An arginine in a helix of the target, a bacterial kinase, presents its positively charged side chain at one side of the site considered here. The other side is a mostly helical stretch that mixes small nonpolar residues with polar ones. The binder is a 69-residue minibinder that meets this surface with its second and third helices. All structures and binding effects described here are model predictions, and experiments might show something different.

Target sequence: MEAILFIGLPASGKSSFYKERFFNTHLRISLDLLKTRNRERQILNACLATDQRVVIDNTSPTRQQRGTLIEAIRAARVRYQIVGYYFQSQVNDCLRRNLERAERVPDVAIYSAAKQLELPTWEEGFDQLFYVRMHEGKFVVEEWRDEI

Starting binder sequence: HRTRAEDEALARRKIARAKQLLAETTDESDRKALEWLIRELEDGIEDGTILAVTLRQLTMLEAKIEAAR

A model of the two together, with the target as the first chain:
């Protein structure tokens, strides 16, 4: 089983990346659609109880917030591979993309996430980590490296 | 040192003030920011995780809106 955590600012490309890579294979757990973290947790628990492949599509900016999700996944009855995708999170790019979206978030949501954002670490319990950026309108995916 | 009950009480006061301000605010950008911050605090009360950054951002937005009046 595979559980994927997206990490990155609003409008960093997460939902588009889900559509391109996971639409036909993984259920999407979207905080934007569910509205509350309580509902997100209930839907996550239902997916885990039914052995579903999932993508958790939210910002997940802090290690503590990611840790709560990872603990829930580790408590599942079947073993899950926990995969992180960190999206390049340049505030000005995200603000620009947000203006072009039909479902915009207010700028404060982007600034809030940026102030909290912590880079993922292997110590959080990821089995795989990837770095995602956009180049010439396409997603480029690389294995995570601690370059900074 | 604040307890969970004290954090919740502070968040509820901030929400009440923010809702009053929302009723008086016509700028669409400010209205959407107020609504988002109110929702974040309400979700935080239910979840038991009230974020200091959300409280600070609401205070800053309130000050911005009131200074423009």
């Amino acid at each position: 089983m595979e559980a994927i955590l997206f990490i990155g600012l609003p409008a960093s490309g997460k939902s588009s990346f889900y559509k391109e890579r996971f639409f036909n294979t993984h259920l999407r757990i979207s905080l934007d659609l569910l509205k509350t973290r309580n509902r997100e947790r209930q839907i996550l628990n239902a997916c885990l109880a039914t052995d579903q492949r999932v993508v958790i599509d939210n910002t997940s900016p802090t290690r503590q917030q990611r840790g709560t999700l990872i603990e829930a996944i580790r408590a599942a009855r079947v073993r899950y591979q926990i995969v992180g995708y960190y999206f390049q999170s340049q505030v000005n790019d995200c603000l620009r993309r947000n203006l072009e979206r039909a479902e915009r978030v207010p700028d404060v949501a982007i600034y809030s996430a940026a102030k909290q954002l912590e880079l993922p670490t292997w110590e959080e319990g990821f089995d795989q980590l990837f770095y995602v950026r956009m180049h010439e309108g396409k997603f480029v995916v690389e294995e995570w490296r601690d370059e900074i | 040192h604040r307890t969970r009950a004290e954090d919740e009480a502070l968040a509820r006061r901030k929400i009440a003030r923010a809702k009053q301000l929302l009723a008086e605010t016509t700028d669409e950008s400010d209205r959407k920011a107020l609504e988002w911050l109110i929702r974040e605090l309400e979700d935080g009360i239910e979840d038991g995780t009230i974020l200091a950054v959300t409280l600070r951002q609401l205070t800053m937005l309130e000050a911005k809106i009131e200074a423009a009046r």

At the start, E40, D43 and D47 on binder helix 2 form salt bridges with that arginine, target R37, while binder R39 and E46 lie by target K35 and N38. Binder W36 and L37 cover the target patch around V108, and V53 and Q57 of helix 3 extend the contact as far as target K115 and Q116. Each variant makes one swap in the working design, the best binder so far, and is compared with it.

A33M is expected to reduce affinity. The alanine, on helix 2, only grazes target P106 and V108, and with methionine there the binder cannot be placed reliably. The longer side chain probably lacks room, and alanine stays.

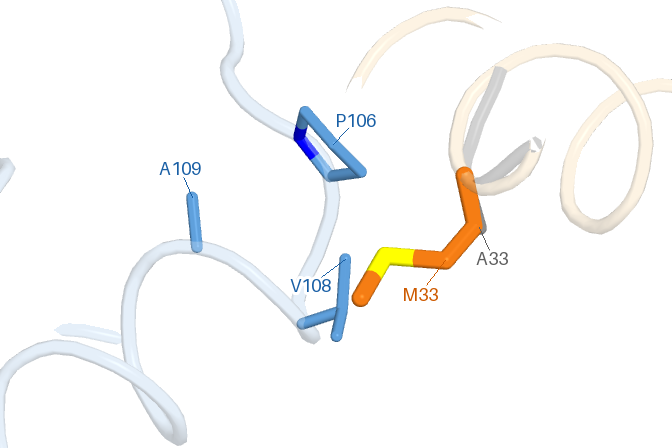
A33M is laid onto the earlier design's pose, with the old side chain in gray, the new one in orange and target P106, V108 and A109 in blue. Only one of the repeated predictions is pictured each time, with dashes for its possible hydrogen bonds; the description keeps to bonds found in a majority of the models.

I50P brings a predicted gain. In the loop between helices 2 and 3, isoleucine has no consistent target contact, and proline just brushes target Q64, while binder D43 loses its salt bridge to target R37. These contacts do not explain the gain, though proline's restricted backbone may hold the loop in a useful shape. I50P enters the working design.

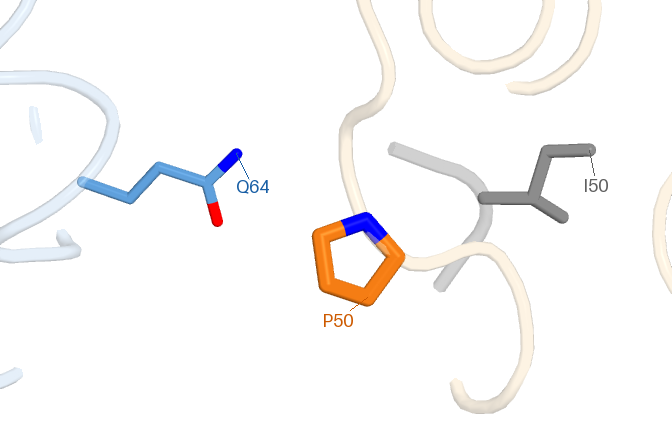
I50P is shown near target Q64, with the old binder laid onto the new pose.

With R56E, computed binding goes up. The arginine on helix 3 has no lasting partner on the target, whereas glutamate forms a salt bridge with target K115. Reversing the charge appears to turn a nearby lysine into a source of attraction, and the swap is carried forward alongside I50P.

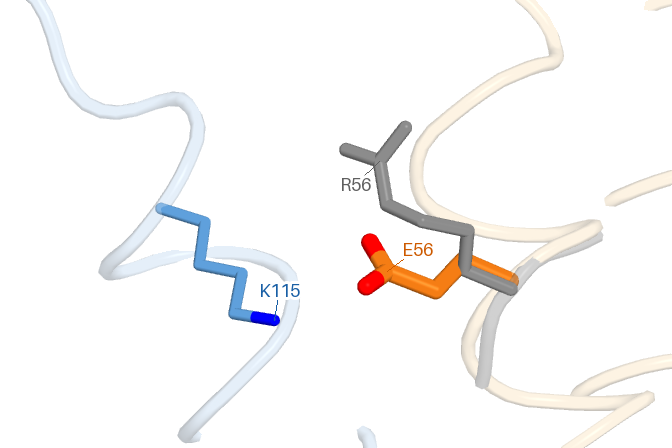
R56E is shown with target K115.

The predicted effect of T49W is negative. This loop threonine rests against target Q65, and tryptophan reaches target R37 and Q64 as well. However, binder R39 and D43 lose their packing against target K35 and T36, suggesting that the large ring fits only at the expense of helix 2. Threonine is kept.

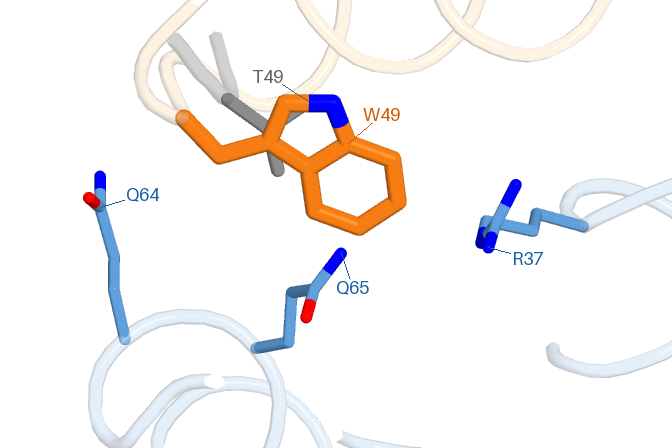
T49W is shown among target R37, Q64 and Q65.

A33W gives a large predicted loss. Alanine's light touch on target P106 and V108 gives way to a complex with no dependable arrangement. As with methionine, crowding is the likely cause, and a rigid indole would be harder still to accommodate.

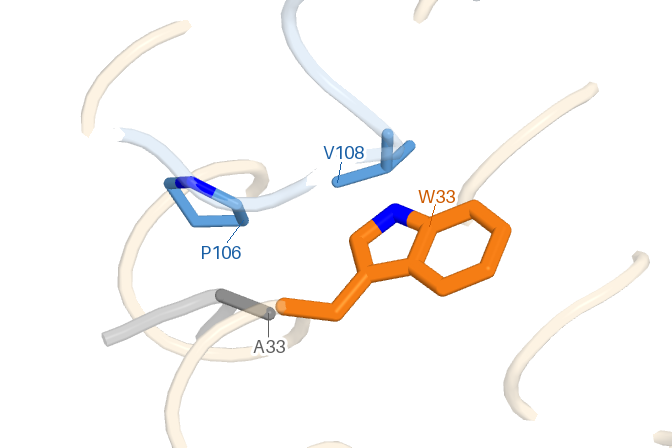
A33W is shown beside target P106 and V108.

Computed binding goes down with D43L. In the working design, this helix 2 aspartate lies against target T36 and R37, hydrogen bonds to the arginine's backbone and again shows a salt bridge to its side chain. Leucine preserves the packing and reaches target L31 but can make neither polar interaction, and binder E40 also loses its salt bridge. New hydrogen bonds from binder R39 and E46 to the target backbone apparently do not compensate.

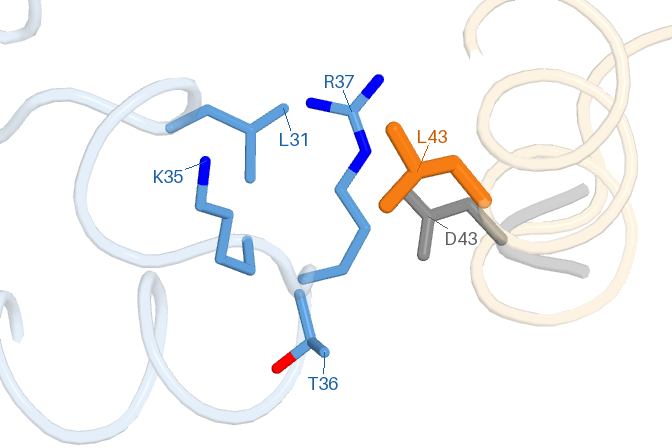
D43L is shown with target L31, K35, T36 and R37.

K32A leaves predicted affinity about the same. Lysine and alanine alike only skim target P106 from helix 2, so the long, charged side chain seems to add little to the interface. The working design retains lysine.

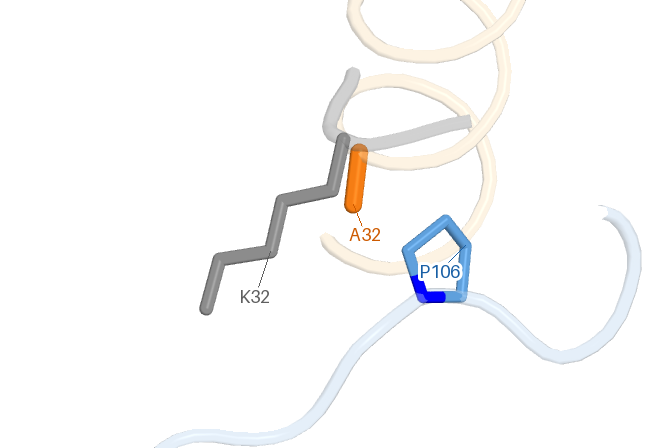
K32A is shown next to target P106.

T49K is expected to reduce affinity sharply. The loop gives up threonine's contact with target Q65 and places a positive charge near target R37. Binder E40 loses its salt bridge to that arginine, and binder D43 its hydrogen bond to the arginine's backbone. Repulsion plausibly unsettles this whole polar network, which could be why lysine fares worse than the larger but neutral tryptophan.

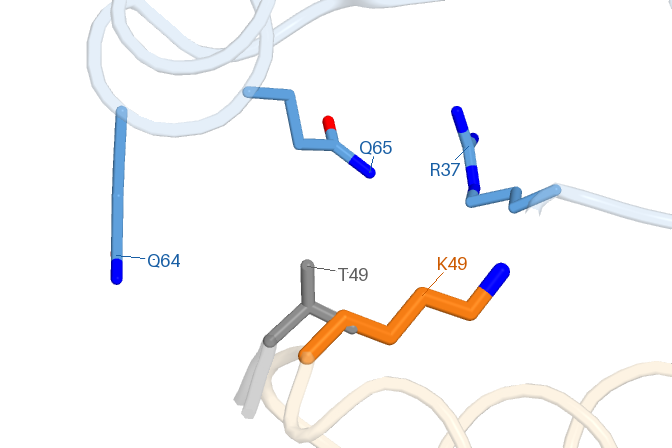
T49K is shown with target R37, Q64 and Q65.

For E40K, the predicted effect is strongly negative. Glutamate on helix 2 pairs with target R37, whereas lysine finds no stable contact, and binder D43 loses its hold on target T36 and the R37 backbone. Replacing attraction with a like charge seems to cost neighbouring interactions as well as the salt bridge itself.

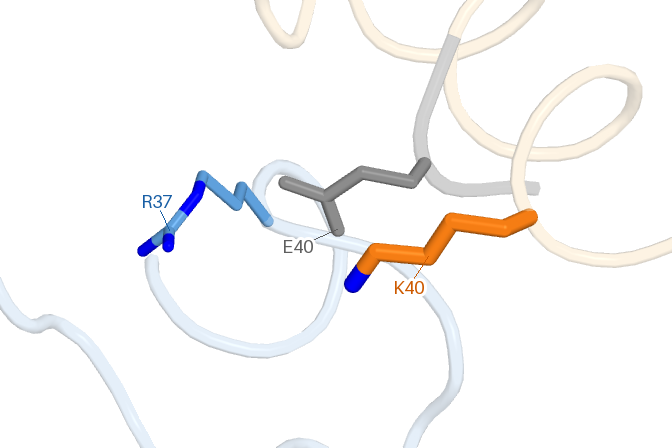
E40K is shown with target R37.

D47L leads to a predicted loss. Leucine still touches target R37 from the end of helix 2, but the aspartate's salt bridge is gone, as is the packing of binder D43 and T49 against target T36 and Q65. Nonpolar contact with the arginine appears to be a poor substitute for an opposite charge, and aspartate remains.

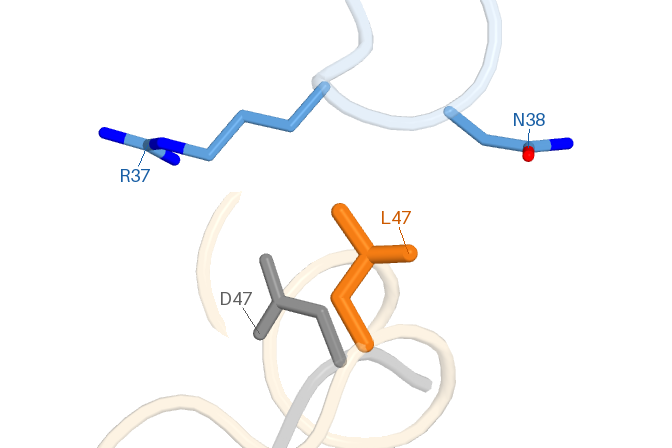
D47L is shown near target R37 and N38.

With A33Y, computed binding drops steeply. Where alanine sits just within reach of target P106 and V108, tyrosine leaves the binder's placement uncertain. This agrees with methionine and tryptophan, and suggests that a residue with little contact can still occupy a tight space.

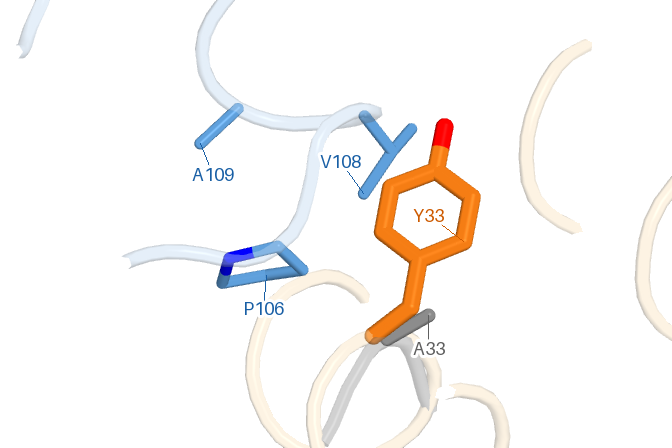
A33Y is laid onto the earlier design's pose beside target P106, V108 and A109.

A33S is predicted to be roughly neutral. Serine keeps the same faint contact with target P106 and V108. Tolerance of a small polar residue points to size as the main constraint here, but with no advantage to the swap, alanine is retained.

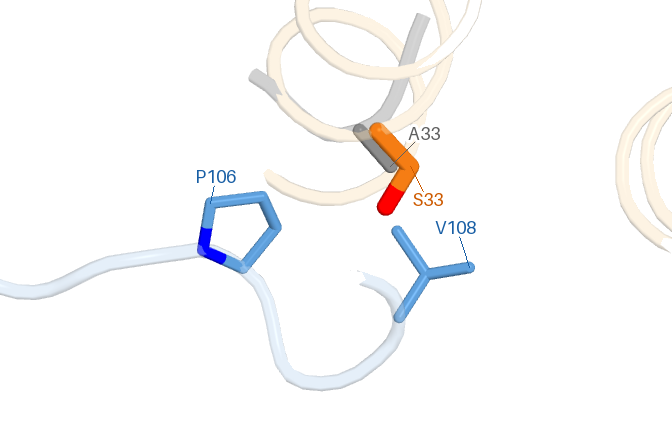
A33S is shown with target P106 and V108.

R39D makes little difference to computed binding. The helix 2 arginine leans on target K35 and hydrogen bonds to its backbone, at the price of bringing like charges together. Aspartate has no regular target contact, while binder E46 gains a hydrogen bond to target N38. The favorable and unfavorable changes may simply cancel, and the swap is not adopted.

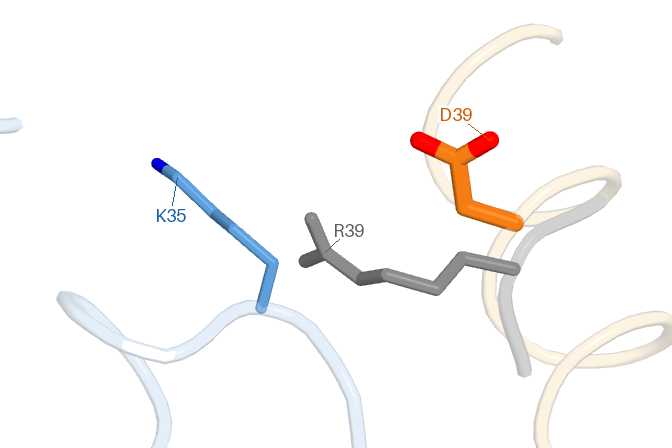
R39D is shown beside target K35.

Expected affinity is essentially unchanged by E46Y. Glutamate, late in helix 2, contacts target N38, and tyrosine adds a hydrogen bond to that residue and packing against target R37. The contacts do not explain why this brings no benefit. Glutamate stays in place.

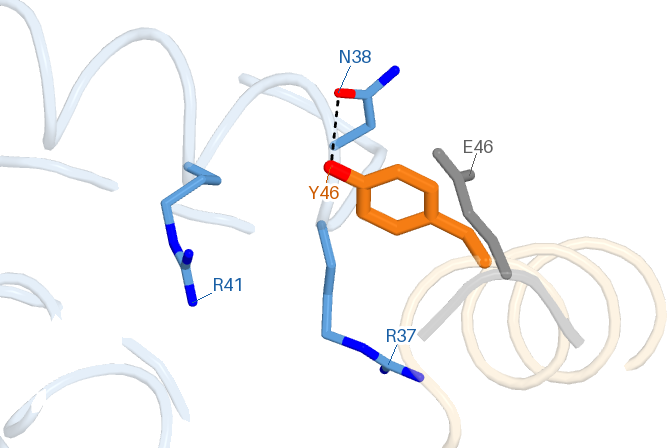
E46Y is shown with target R37, N38 and R41.

G44Y carries a large predicted loss. The helix 2 glycine makes only glancing contact with target R37, and tyrosine establishes no steady contact of its own. The interface shifts around it: some new packing appears, but binder D47 loses its salt bridge to target R37 and binder Q57 its hydrogen bond to target S112. Glycine may leave the space that the arginine needs among the binder's acidic side chains.

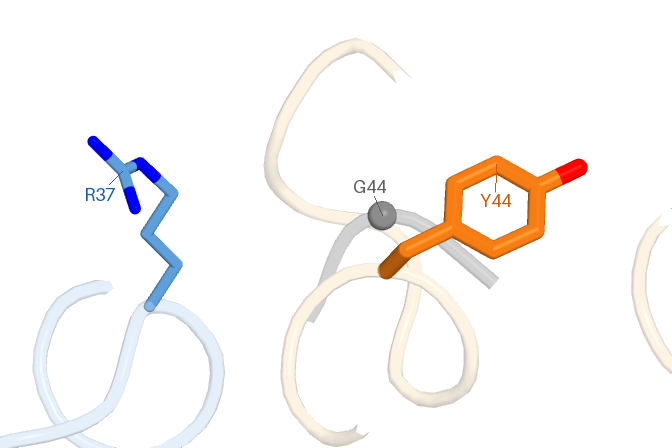
G44Y is shown near target R37.

D43A is expected to reduce affinity. Alanine loses the aspartate's packing and polar bonds around target T36 and R37, and the salt bridge from binder E40 disappears too. Since both alanine and leucine fall short, the carboxylate probably matters more than simply filling this part of helix 2.

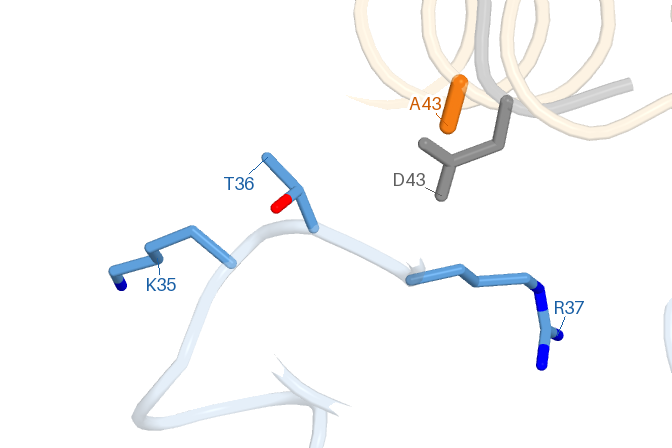
D43A is shown with target K35, T36 and R37.

The predicted effect of Q57F is positive. Glutamine on helix 3 lies against target V108 and S112 and hydrogen bonds to the serine. Phenylalanine gives up that bond but keeps both neighbours and also reaches target Y111, while binder P50 settles against target Q64. An aromatic ring likely suits the valine and tyrosine surface better than a polar amide does. Q57F joins I50P and R56E in the working design.

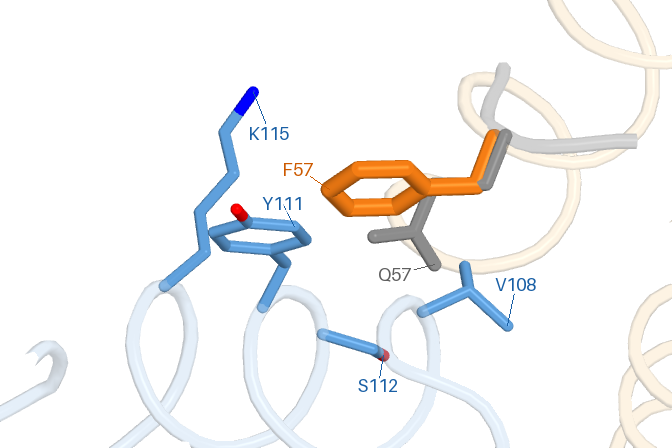
Q57F is shown among target V108, Y111, S112 and K115.

E56P sends computed binding far down. The salt bridge to target K115 is lost, along with the packing of binder P50 against target Q64. Proline also lacks the backbone hydrogen that a helix uses for bonding, so it may distort helix 3. Glutamate is kept.

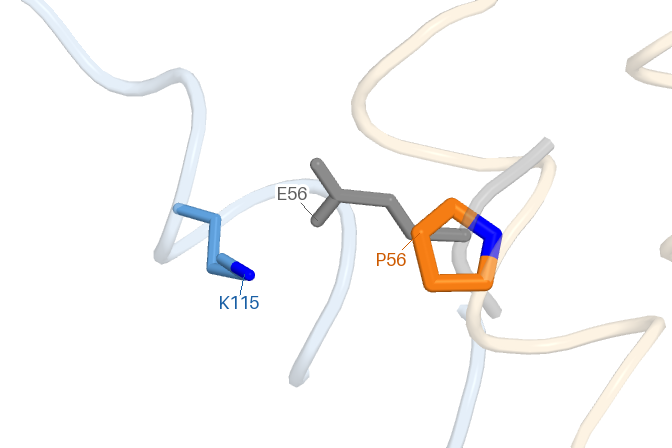
E56P is shown with target K115.

T54L has no clear predicted effect. Both side chains on helix 3 scarcely reach target S112. Small shifts elsewhere, including binder V53 gaining contact with that serine as binder W36 loses it, seem to balance out, and threonine remains.

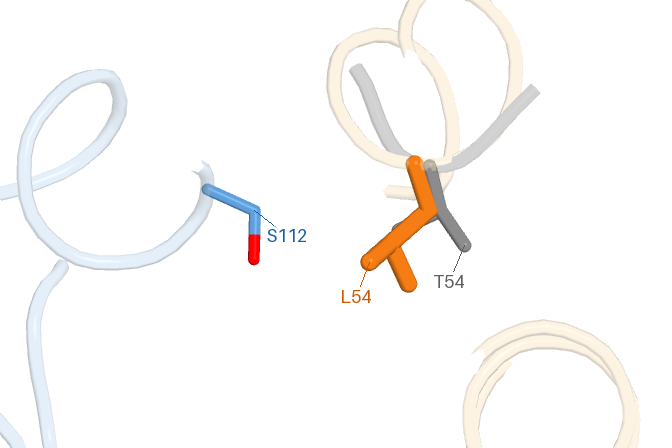
T54L is shown beside target S112.

The best design of the series is I50P+R56E+Q57F, which has a confidently modelled interface and a large predicted gain over the start.

Final binder sequence: HRTRAEDEALARRKIARAKQLLAETTDESDRKALEWLIRELEDGIEDGTPLAVTLEFLTMLEAKIEAAR

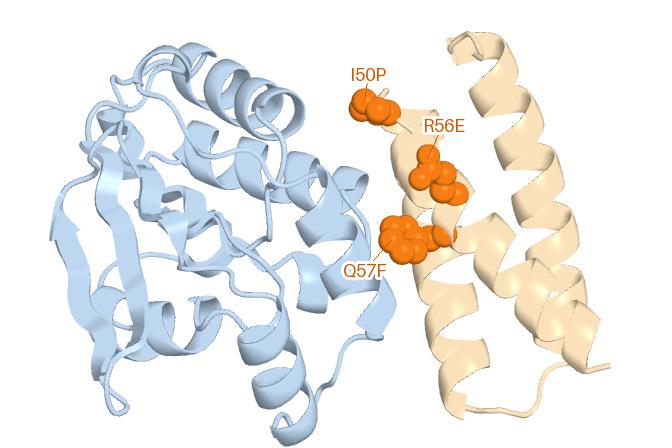
The whole final complex is shown with the target in pale blue, the binder in pale orange and the side chains of I50P+R56E+Q57F as orange spheres.

The predictions favor a binder that meets this target's positive charges with acidic side chains. On helix 2, E40 and D47 form salt bridges with target R37, and D43 hydrogen bonds to its backbone, although the salt bridge from D43 is absent in the final model. On helix 3, E56 pairs with target K115. The target surface formed by V108, Y111 and S112 favors an aromatic ring at binder position 57, and the binder's loop does better with proline than isoleucine at position 50. Binder W36, L37 and V53 supply further nonpolar packing, though no variant tests them.

The predictions also favor small residues where space appears limited: alanine or serine at binder position 33, and glycine rather than a large ring at 44. Binder positions 32, 39, 46 and 54 tolerate the swaps tried without benefit. The changes to avoid in the binder are bulk at 33, 44 or 49, positive charge at 40 or 49, nonpolar replacements for the aspartates at 43 and 47, and proline within helix 3 at 56.